Q: An aspartate sits beside an isoleucine in a helix of this target, a DUF1127 domain-containing protein from Rhodobacterales, putting charge and hydrophobic surface side by side. How does the antibody Fv meet them?

Target: MAHVISTAHSTQSLTARIRAAVASLADSWGKAREFQRTYNELDALSDHELSDIGVRRDDIADLSRRHVYG

Starting Fv: VH: EVQLVESGGGLVKPGGSLRLSCAASGFTFSDYYMHWVRQTPEKRLEWVATIVSGINLTYFPDSVKGRFTISRDNAKNSLYLQMNSLRAEDTAVYYCARQAPRELLSEDNQYFVWGQGTTVTVSS VL: DIVMTQTPLSLSVTPGQPASISCKSSQRLVDSDGDNLLNWYLQKPGQSPQLLIYYASTRASGVPDRFSGSGSGTDFTLKISRVEAEDVGVYYCMQTYSLPWTFGGGTKVEIK

Structure prediction before any mutation:
Amino acid sequence: MAHVISTAHSTQSLTARIRAAVASLADSWGKAREFQRTYNELDALSDHELSDIGVRRDDIADLSRRHVYG
Amino acid sequence: EVQLVESGGGLVKPGGSLRLSCAASGFTFSDYYMHWVRQTPEKRLEWVATIVSGINLTYFPDSVKGRFTISRDNAKNSLYLQMNSLRAEDTAVYYCARQAPRELLSEDNQYFVWGQGTTVTVSS
Amino acid sequence: DIVMTQTPLSLSVTPGQPASISCKSSQRLVDSDGDNLLNWYLQKPGQSPQLLIYYASTRASGVPDRFSGSGSGTDFTLKISRVEAEDVGVYYCMQTYSLPWTFGGGTKVEIK
């Protein structure tokens, strides 16, 4: 994705649209990998460690999602 | 003796950035949870960020969400707060804080230890 | 967000007399082990905050026994059995039950 002004909307090359789609897919995979890493790190904590930081084990998935995706 | 010393505060214009540092000593840094807490000019305390185990658990009041990042370097016994897109309401004294995990609590090991603070002023 | 409400906003105490500070939370702070996740801090003039009480009633290391915490669920109290000049400052409660962690608005304690 570039902030460069395009002079031709519908004639933007197919190559440019393909590159944008590939970049979006790579971004999605990176976020999924980060989600899994965050989830695994939280899940490895004991119930006491989780409680110390204000987290309940049932909330790990939701917290990990919010950490990565907002 | 446990010491937490913050640095990197100063005067900055709105939209600017600052990086705060916290140098820790007197304890095994990697065993402890680390936090940033700020105190506004009105003396309100706000928890800004927490880091556990190498995941960046970042609590943000809505006012800092997306602009602040917390990190730690266990080899250097240091905690960092990167603050971007600063606003006037970010003006505060910023404290580094250490929290003992429940398993390390004892009569000789304090549950929470605060640093001395570093002042950030955001104004035109 | 859990709202923490402290009362009174300020307190003027004759030396040697007791003082009491209330902290109420907008939801229960009890974890699965039965611990109340409520801390009390004192910020003396010109200093950073220092921990007085954690888990609602456990005194932190080095804190004099004239400080005591009590309460459970949503209602918590910090008591000073005999206020001394060194106890002057602003007292804050804080919950660690749920992110984001939140503080009460503070209670200023002065000697009259």

A: The structures and binding outcomes here are all predictions, unsupported by experiment. Binder residues carry HC or LC for heavy or light chain, target residues have no prefix, and numbering is sequential along each chain.

HC Arg102 forms a salt bridge with that aspartate, Asp52, while HC Tyr33, HC Val52 and LC Trp101 gather around Ile53.

Q: What does HC p.Pro101Lys do?

A: The proline only grazes Asp52. With lysine the design ranks better and becomes the best design so far. HC Lys101 forms a salt bridge with Glu49, and HC Tyr33 gains a hydrogen bond to Asp52. A positive charge probably suits this acidic stretch.

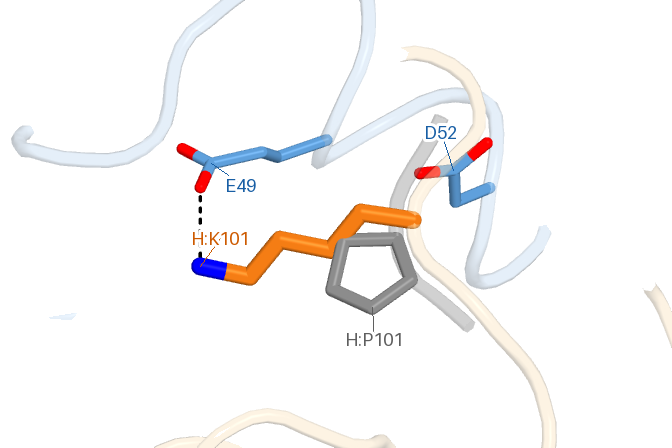
HC p.Pro101Lys beside Glu49 and Asp52, with the old side chain gray, the new one orange and target residues blue. The close-ups each come from a single predicted structure, whose polar contacts are dashed; the text goes by what most predictions agree on, which may be fewer bonds.

Q: What about adding HC p.Tyr59Asn and HC p.Arg102His?

A: The tyrosine brushes Leu63. The arginine lies against His48, hydrogen-bonds to Ser51, and holds Asp52 by a salt bridge and a backbone hydrogen bond. This design ranks far worse and is dropped. It cannot be placed reliably on the target, so its contacts are unknown. Losing the arginine's charge is a plausible cause, but neither substitution is isolated.

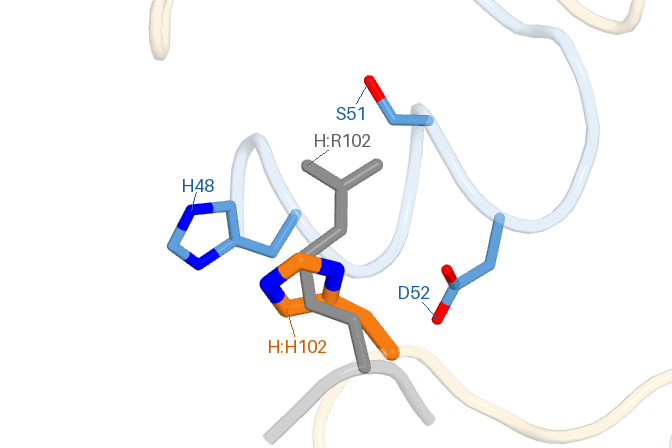
HC p.Arg102His with His48, Ser51 and Asp52.

Q: And HC p.Asn56Asp?

A: The asparagine's backbone hydrogen-bonds to His67. The substitution is predicted to be tolerated, without advantage, and is not kept. Aspartate makes no lasting contact, suggesting that the bond matters little here.

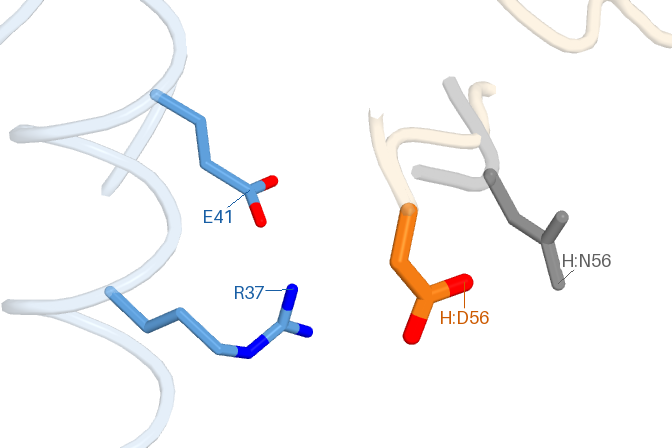
HC p.Asn56Asp near Arg37 and Glu41, with the old binder laid onto the new pose.

Q: How do HC p.Arg102Phe and HC p.Tyr111Arg fare?

A: HC Arg102 engages His48, Ser51 and Asp52, while the tyrosine just reaches Asp52. The modelled interaction gets weaker, so both are discarded. Phenylalanine keeps the His48 packing and backbone bond but lacks the salt bridge and Ser51 bond, and HC Arg111 finds no steady partner. HC Lys101 also loses its bridge to Glu49. Positive charge apparently needs precise placement, though either substitution could contribute.

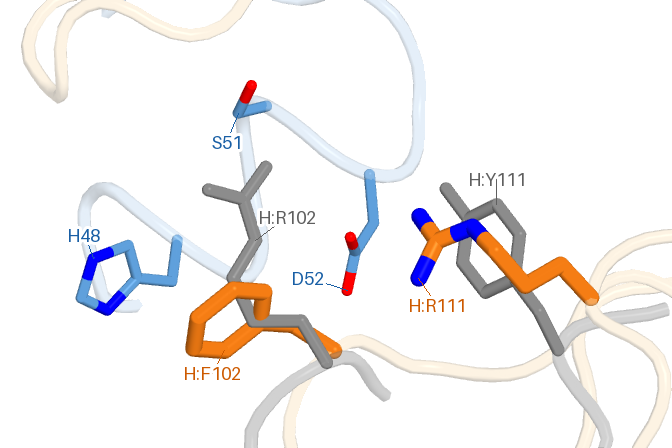
HC p.Arg102Phe and HC p.Tyr111Arg with His48, Ser51 and Asp52.

Q: What happens with HC p.Tyr59Phe, HC p.Gln99Arg and LC p.Ser98Gln?

A: The glutamine hydrogen-bonds to the backbone of Asp52; the tyrosine and serine skim Leu63 and Gly54, respectively. The result is a poorer predicted binder and is set aside. HC Phe59 rests on Ile53 and Leu63, and LC Gln98 stays peripheral. HC Arg99 meets Asp52 without the hydrogen bond, while neighboring links to Glu49, Ser51 and Asp52 disappear. Arginine may crowd that polar network, but its share is uncertain.

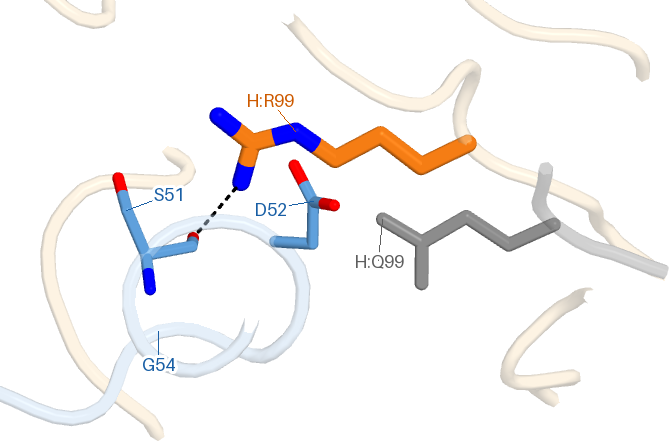
HC p.Gln99Arg with Ser51, Asp52 and Gly54.

Q: And HC p.Leu57Phe with LC p.Asp33Glu and LC p.Tyr55Glu?

A: The leucine contacts Leu63, the aspartate hydrogen-bonds to His48, and the tyrosine grazes Asp52. The modelled interaction gets stronger, and all three carry forward. HC Phe57 spans Leu42, Leu63 and His67; LC Glu33 keeps the His48 bond and adds packing; LC Glu55 has no steady contact. HC Asn56 gains contacts with Glu34, Arg37 and Thr38, although HC Tyr33 lets go of Asp52. The ring may fill the hydrophobic patch more fully, but credit belongs to the group.

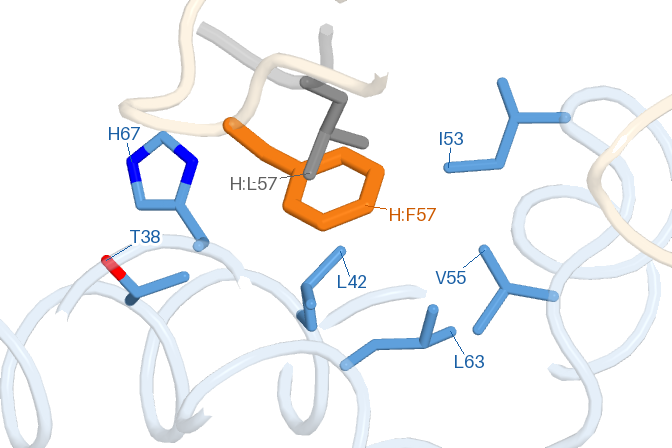
HC p.Leu57Phe among Thr38, Leu42, Ile53, Val55, Leu63 and His67.

Q: What does LC p.Tyr97Asp change?

A: The tyrosine lies against Arg56 and bonds to it through its own backbone. The ranking is about level, so tyrosine stays. Aspartate forms a salt bridge with Arg56, and the LC Val30 backbone bonds there too, perhaps an even trade.

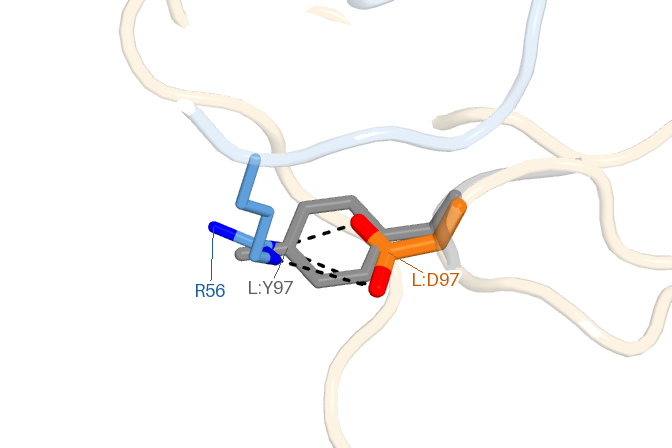
LC p.Tyr97Asp beside Arg56.

Q: How about LC p.Asp31Asn, LC p.Ser32Lys and LC p.Ser98Ile?

A: The aspartate hydrogen-bonds to Ser51, and the serines lightly touch Asp47 and Gly54, respectively. This is a comparable predicted binder and is not adopted. Asparagine preserves the Ser51 bond, while the lysine and isoleucine remain marginal, which may explain the tie.

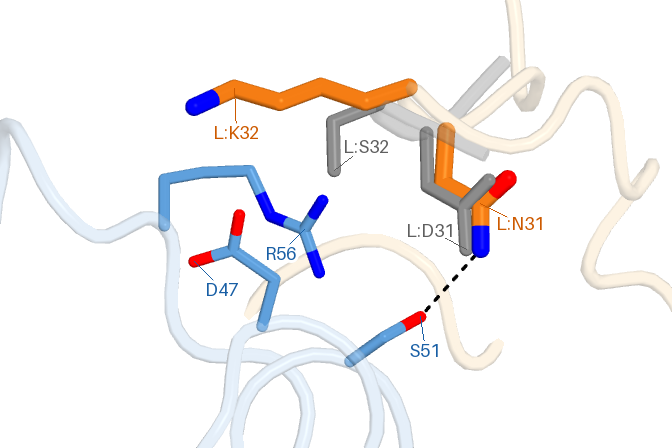
LC p.Asp31Asn and LC p.Ser32Lys with Asp47, Ser51 and Arg56.

Q: And LC p.Leu37Ile?

A: The leucine has only glancing contact with Ser51 and Arg56. The modelled interaction hardly changes, and leucine remains. Isoleucine still brushes Ser51; gains and losses elsewhere may cancel.

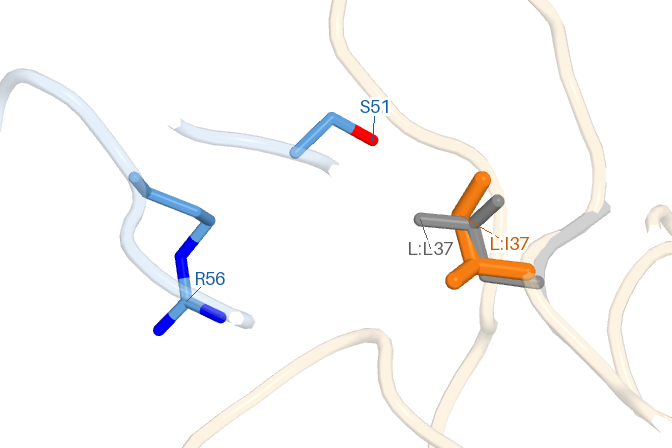
LC p.Leu37Ile near Ser51 and Arg56.

Q: What comes of HC p.Ile55Val?

A: The isoleucine sits against Glu41 and Leu42. Valine is predicted to be tolerated, leaving the best design so far unchanged. It covers both residues plus Leu45, so a smaller hydrophobic side chain seems sufficient.

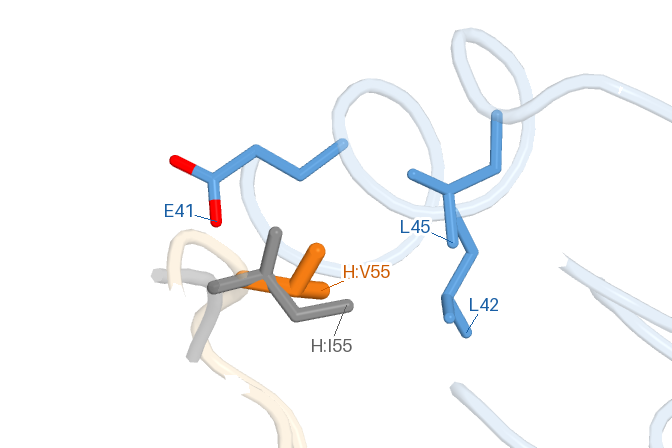
HC p.Ile55Val with Glu41, Leu42 and Leu45.

Q: And HC p.Ser106Thr?

A: The serine has no regular partner on the target. The design ranks about the same and is not retained. Threonine has none either, probably because the position lies outside the interface.

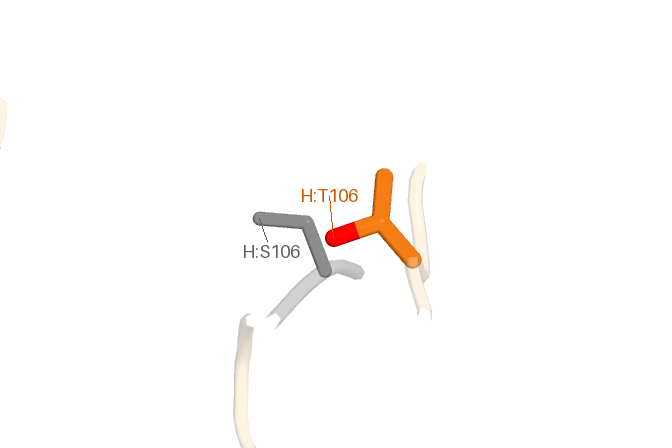
HC p.Ser106Thr, with no target residue close enough to draw.

Q: How does HC p.Ser53Pro do alongside LC p.Glu33Asp?

A: The serine makes no steady contact, while the glutamate packs against His48 and hydrogen-bonds to it. The pair is predicted to be advantageous and enters the best design so far, returning LC position 33 to its starting residue. Proline also stays off the target, and the aspartate scarcely reaches His48. Elsewhere, HC Tyr33 regains Asp52 and HC Lys101 settles against Glu49, while HC Asn56 loses its bonds to Thr38. Proline might shape its loop favorably, but the substituted residues' own contacts do not explain the gain.

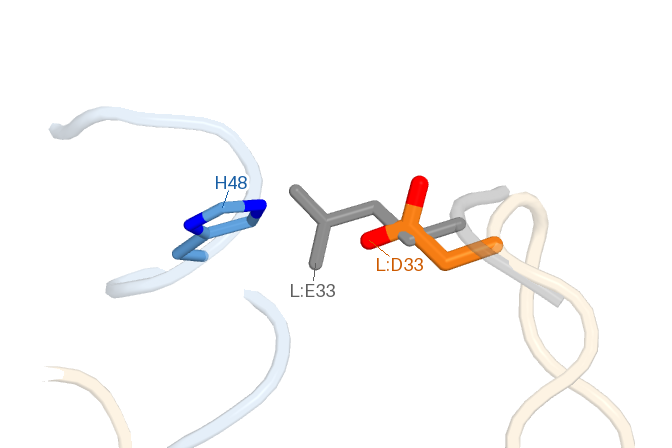
LC p.Glu33Asp beside His48.

Q: What about HC p.Tyr33His with LC p.Thr96Tyr?

A: HC Tyr33 hydrogen-bonds to Asp52 and lies across it and Ile53; the threonine skims Ser51 and Gly54. The design ranks worse, and neither is kept. Histidine retains only Ile53, LC Tyr96 remains peripheral, and HC Arg102 loses some contact with Ser51. The shorter ring may fall short of Asp52, though the light-chain substitution could also matter.

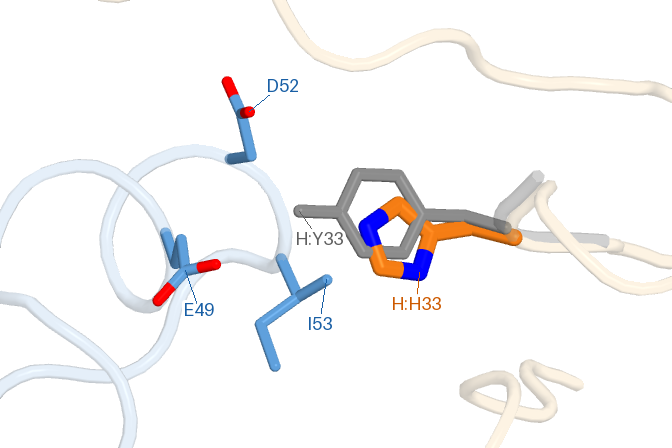
HC p.Tyr33His with Glu49, Asp52 and Ile53.

Q: And LC p.Asp31Gln?

A: The aspartate hydrogen-bonds to Ser51. Predicted binding is much the same, so aspartate stays. Glutamine bonds to both Ser51 and Arg56, while contacts with His67 and Gly54 lapse elsewhere. As with asparagine, hydrogen bonding seems to suffice without charge.

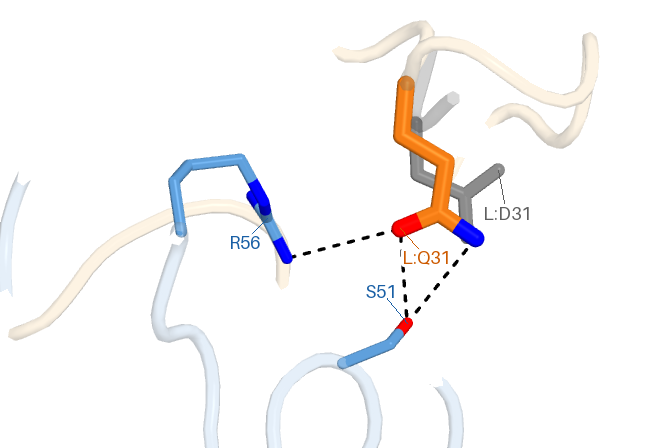
LC p.Asp31Gln with Ser51 and Arg56.

Q: What does HC p.Ile55Lys do?

A: The isoleucine now rests on Glu41 and Leu45. The substitution is predicted to be damaging and is left out. Lysine bonds to Glu41 through its backbone but forms no salt bridge and loses the packing. Other contacts shift, with losses at Ile53 and Arg66. Given that valine is tolerated, this position probably prefers a branched hydrophobic side chain.

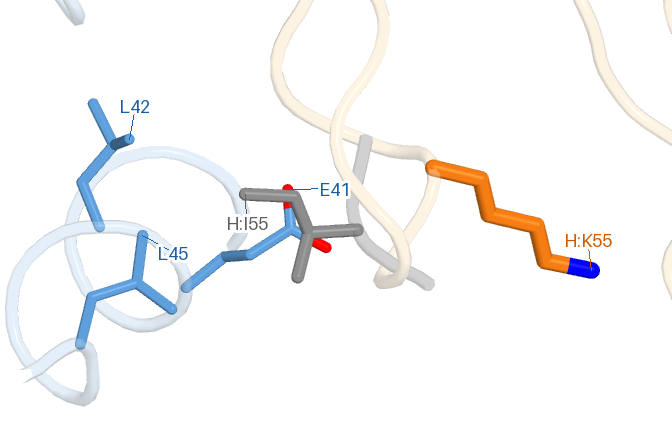
HC p.Ile55Lys with Glu41, Leu42 and Leu45.

Q: And HC p.Asn56Ser?

A: The asparagine hydrogen-bonds to Glu34, leans on Arg37, and uses its backbone to bond to Glu41 and His67. The design ranks about level and is not carried forward. Serine keeps the backbone bonds and adds a side-chain bond to Glu41. With aspartate also tolerated earlier, the choice among these small polar residues seems unimportant.

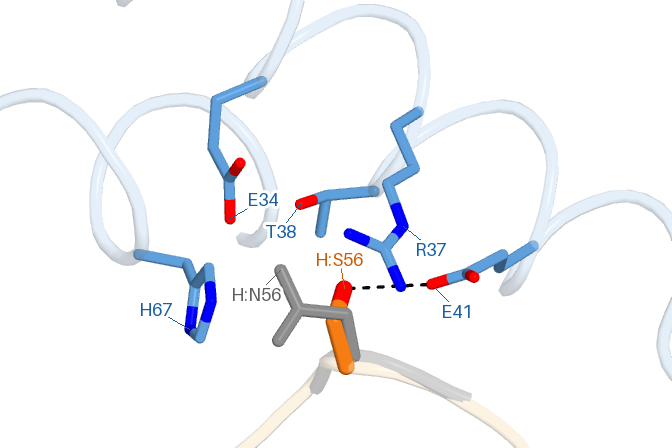
HC p.Asn56Ser among Glu34, Arg37, Thr38, Glu41 and His67.

Q: Which design ranks best overall?

A: The one combining HC p.Ser53Pro, HC p.Leu57Phe, HC p.Pro101Lys and LC p.Tyr55Glu. It ranks far better than the start, and its interface is predicted with confidence.

Its sequence: VH: EVQLVESGGGLVKPGGSLRLSCAASGFTFSDYYMHWVRQTPEKRLEWVATIVPGINFTYFPDSVKGRFTISRDNAKNSLYLQMNSLRAEDTAVYYCARQAKRELLSEDNQYFVWGQGTTVTVSS VL: DIVMTQTPLSLSVTPGQPASISCKSSQRLVDSDGDNLLNWYLQKPGQSPQLLIYEASTRASGVPDRFSGSGSGTDFTLKISRVEAEDVGVYYCMQTYSLPWTFGGGTKVEIK

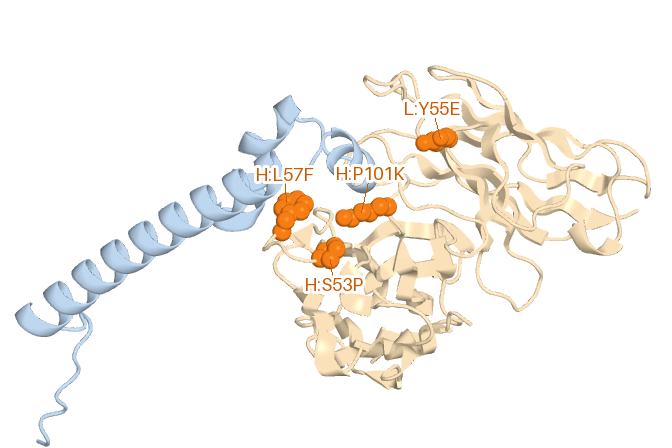
The whole final complex, target pale blue and binder pale orange, with side chains that differ from the start as orange spheres.

Q: So what does this target want from a binder?

A: The predictions favor well-placed positive charge at the acidic helix: HC Lys101 for Glu49, the only gain traced to a single substitution, and HC Arg102 for Asp52, supported by hydrogen bonds from HC Tyr33 and HC Gln99. They also favor hydrophobic cover, with HC Val52 and LC Trp101 on Ile53 and isoleucine or valine at HC position 55. HC Phe57, over Leu42, Leu63 and His67, and the nearby HC Pro53 belong to favored combinations.

There is more latitude at HC position 56 and LC position 31, where several polar residues serve, and at LC position 97, where tyrosine or aspartate can meet Arg56. The predictions argue against lysine at HC position 55, and against combinations that replace HC Tyr33, HC Gln99 or HC Arg102 and disturb the network around Asp52.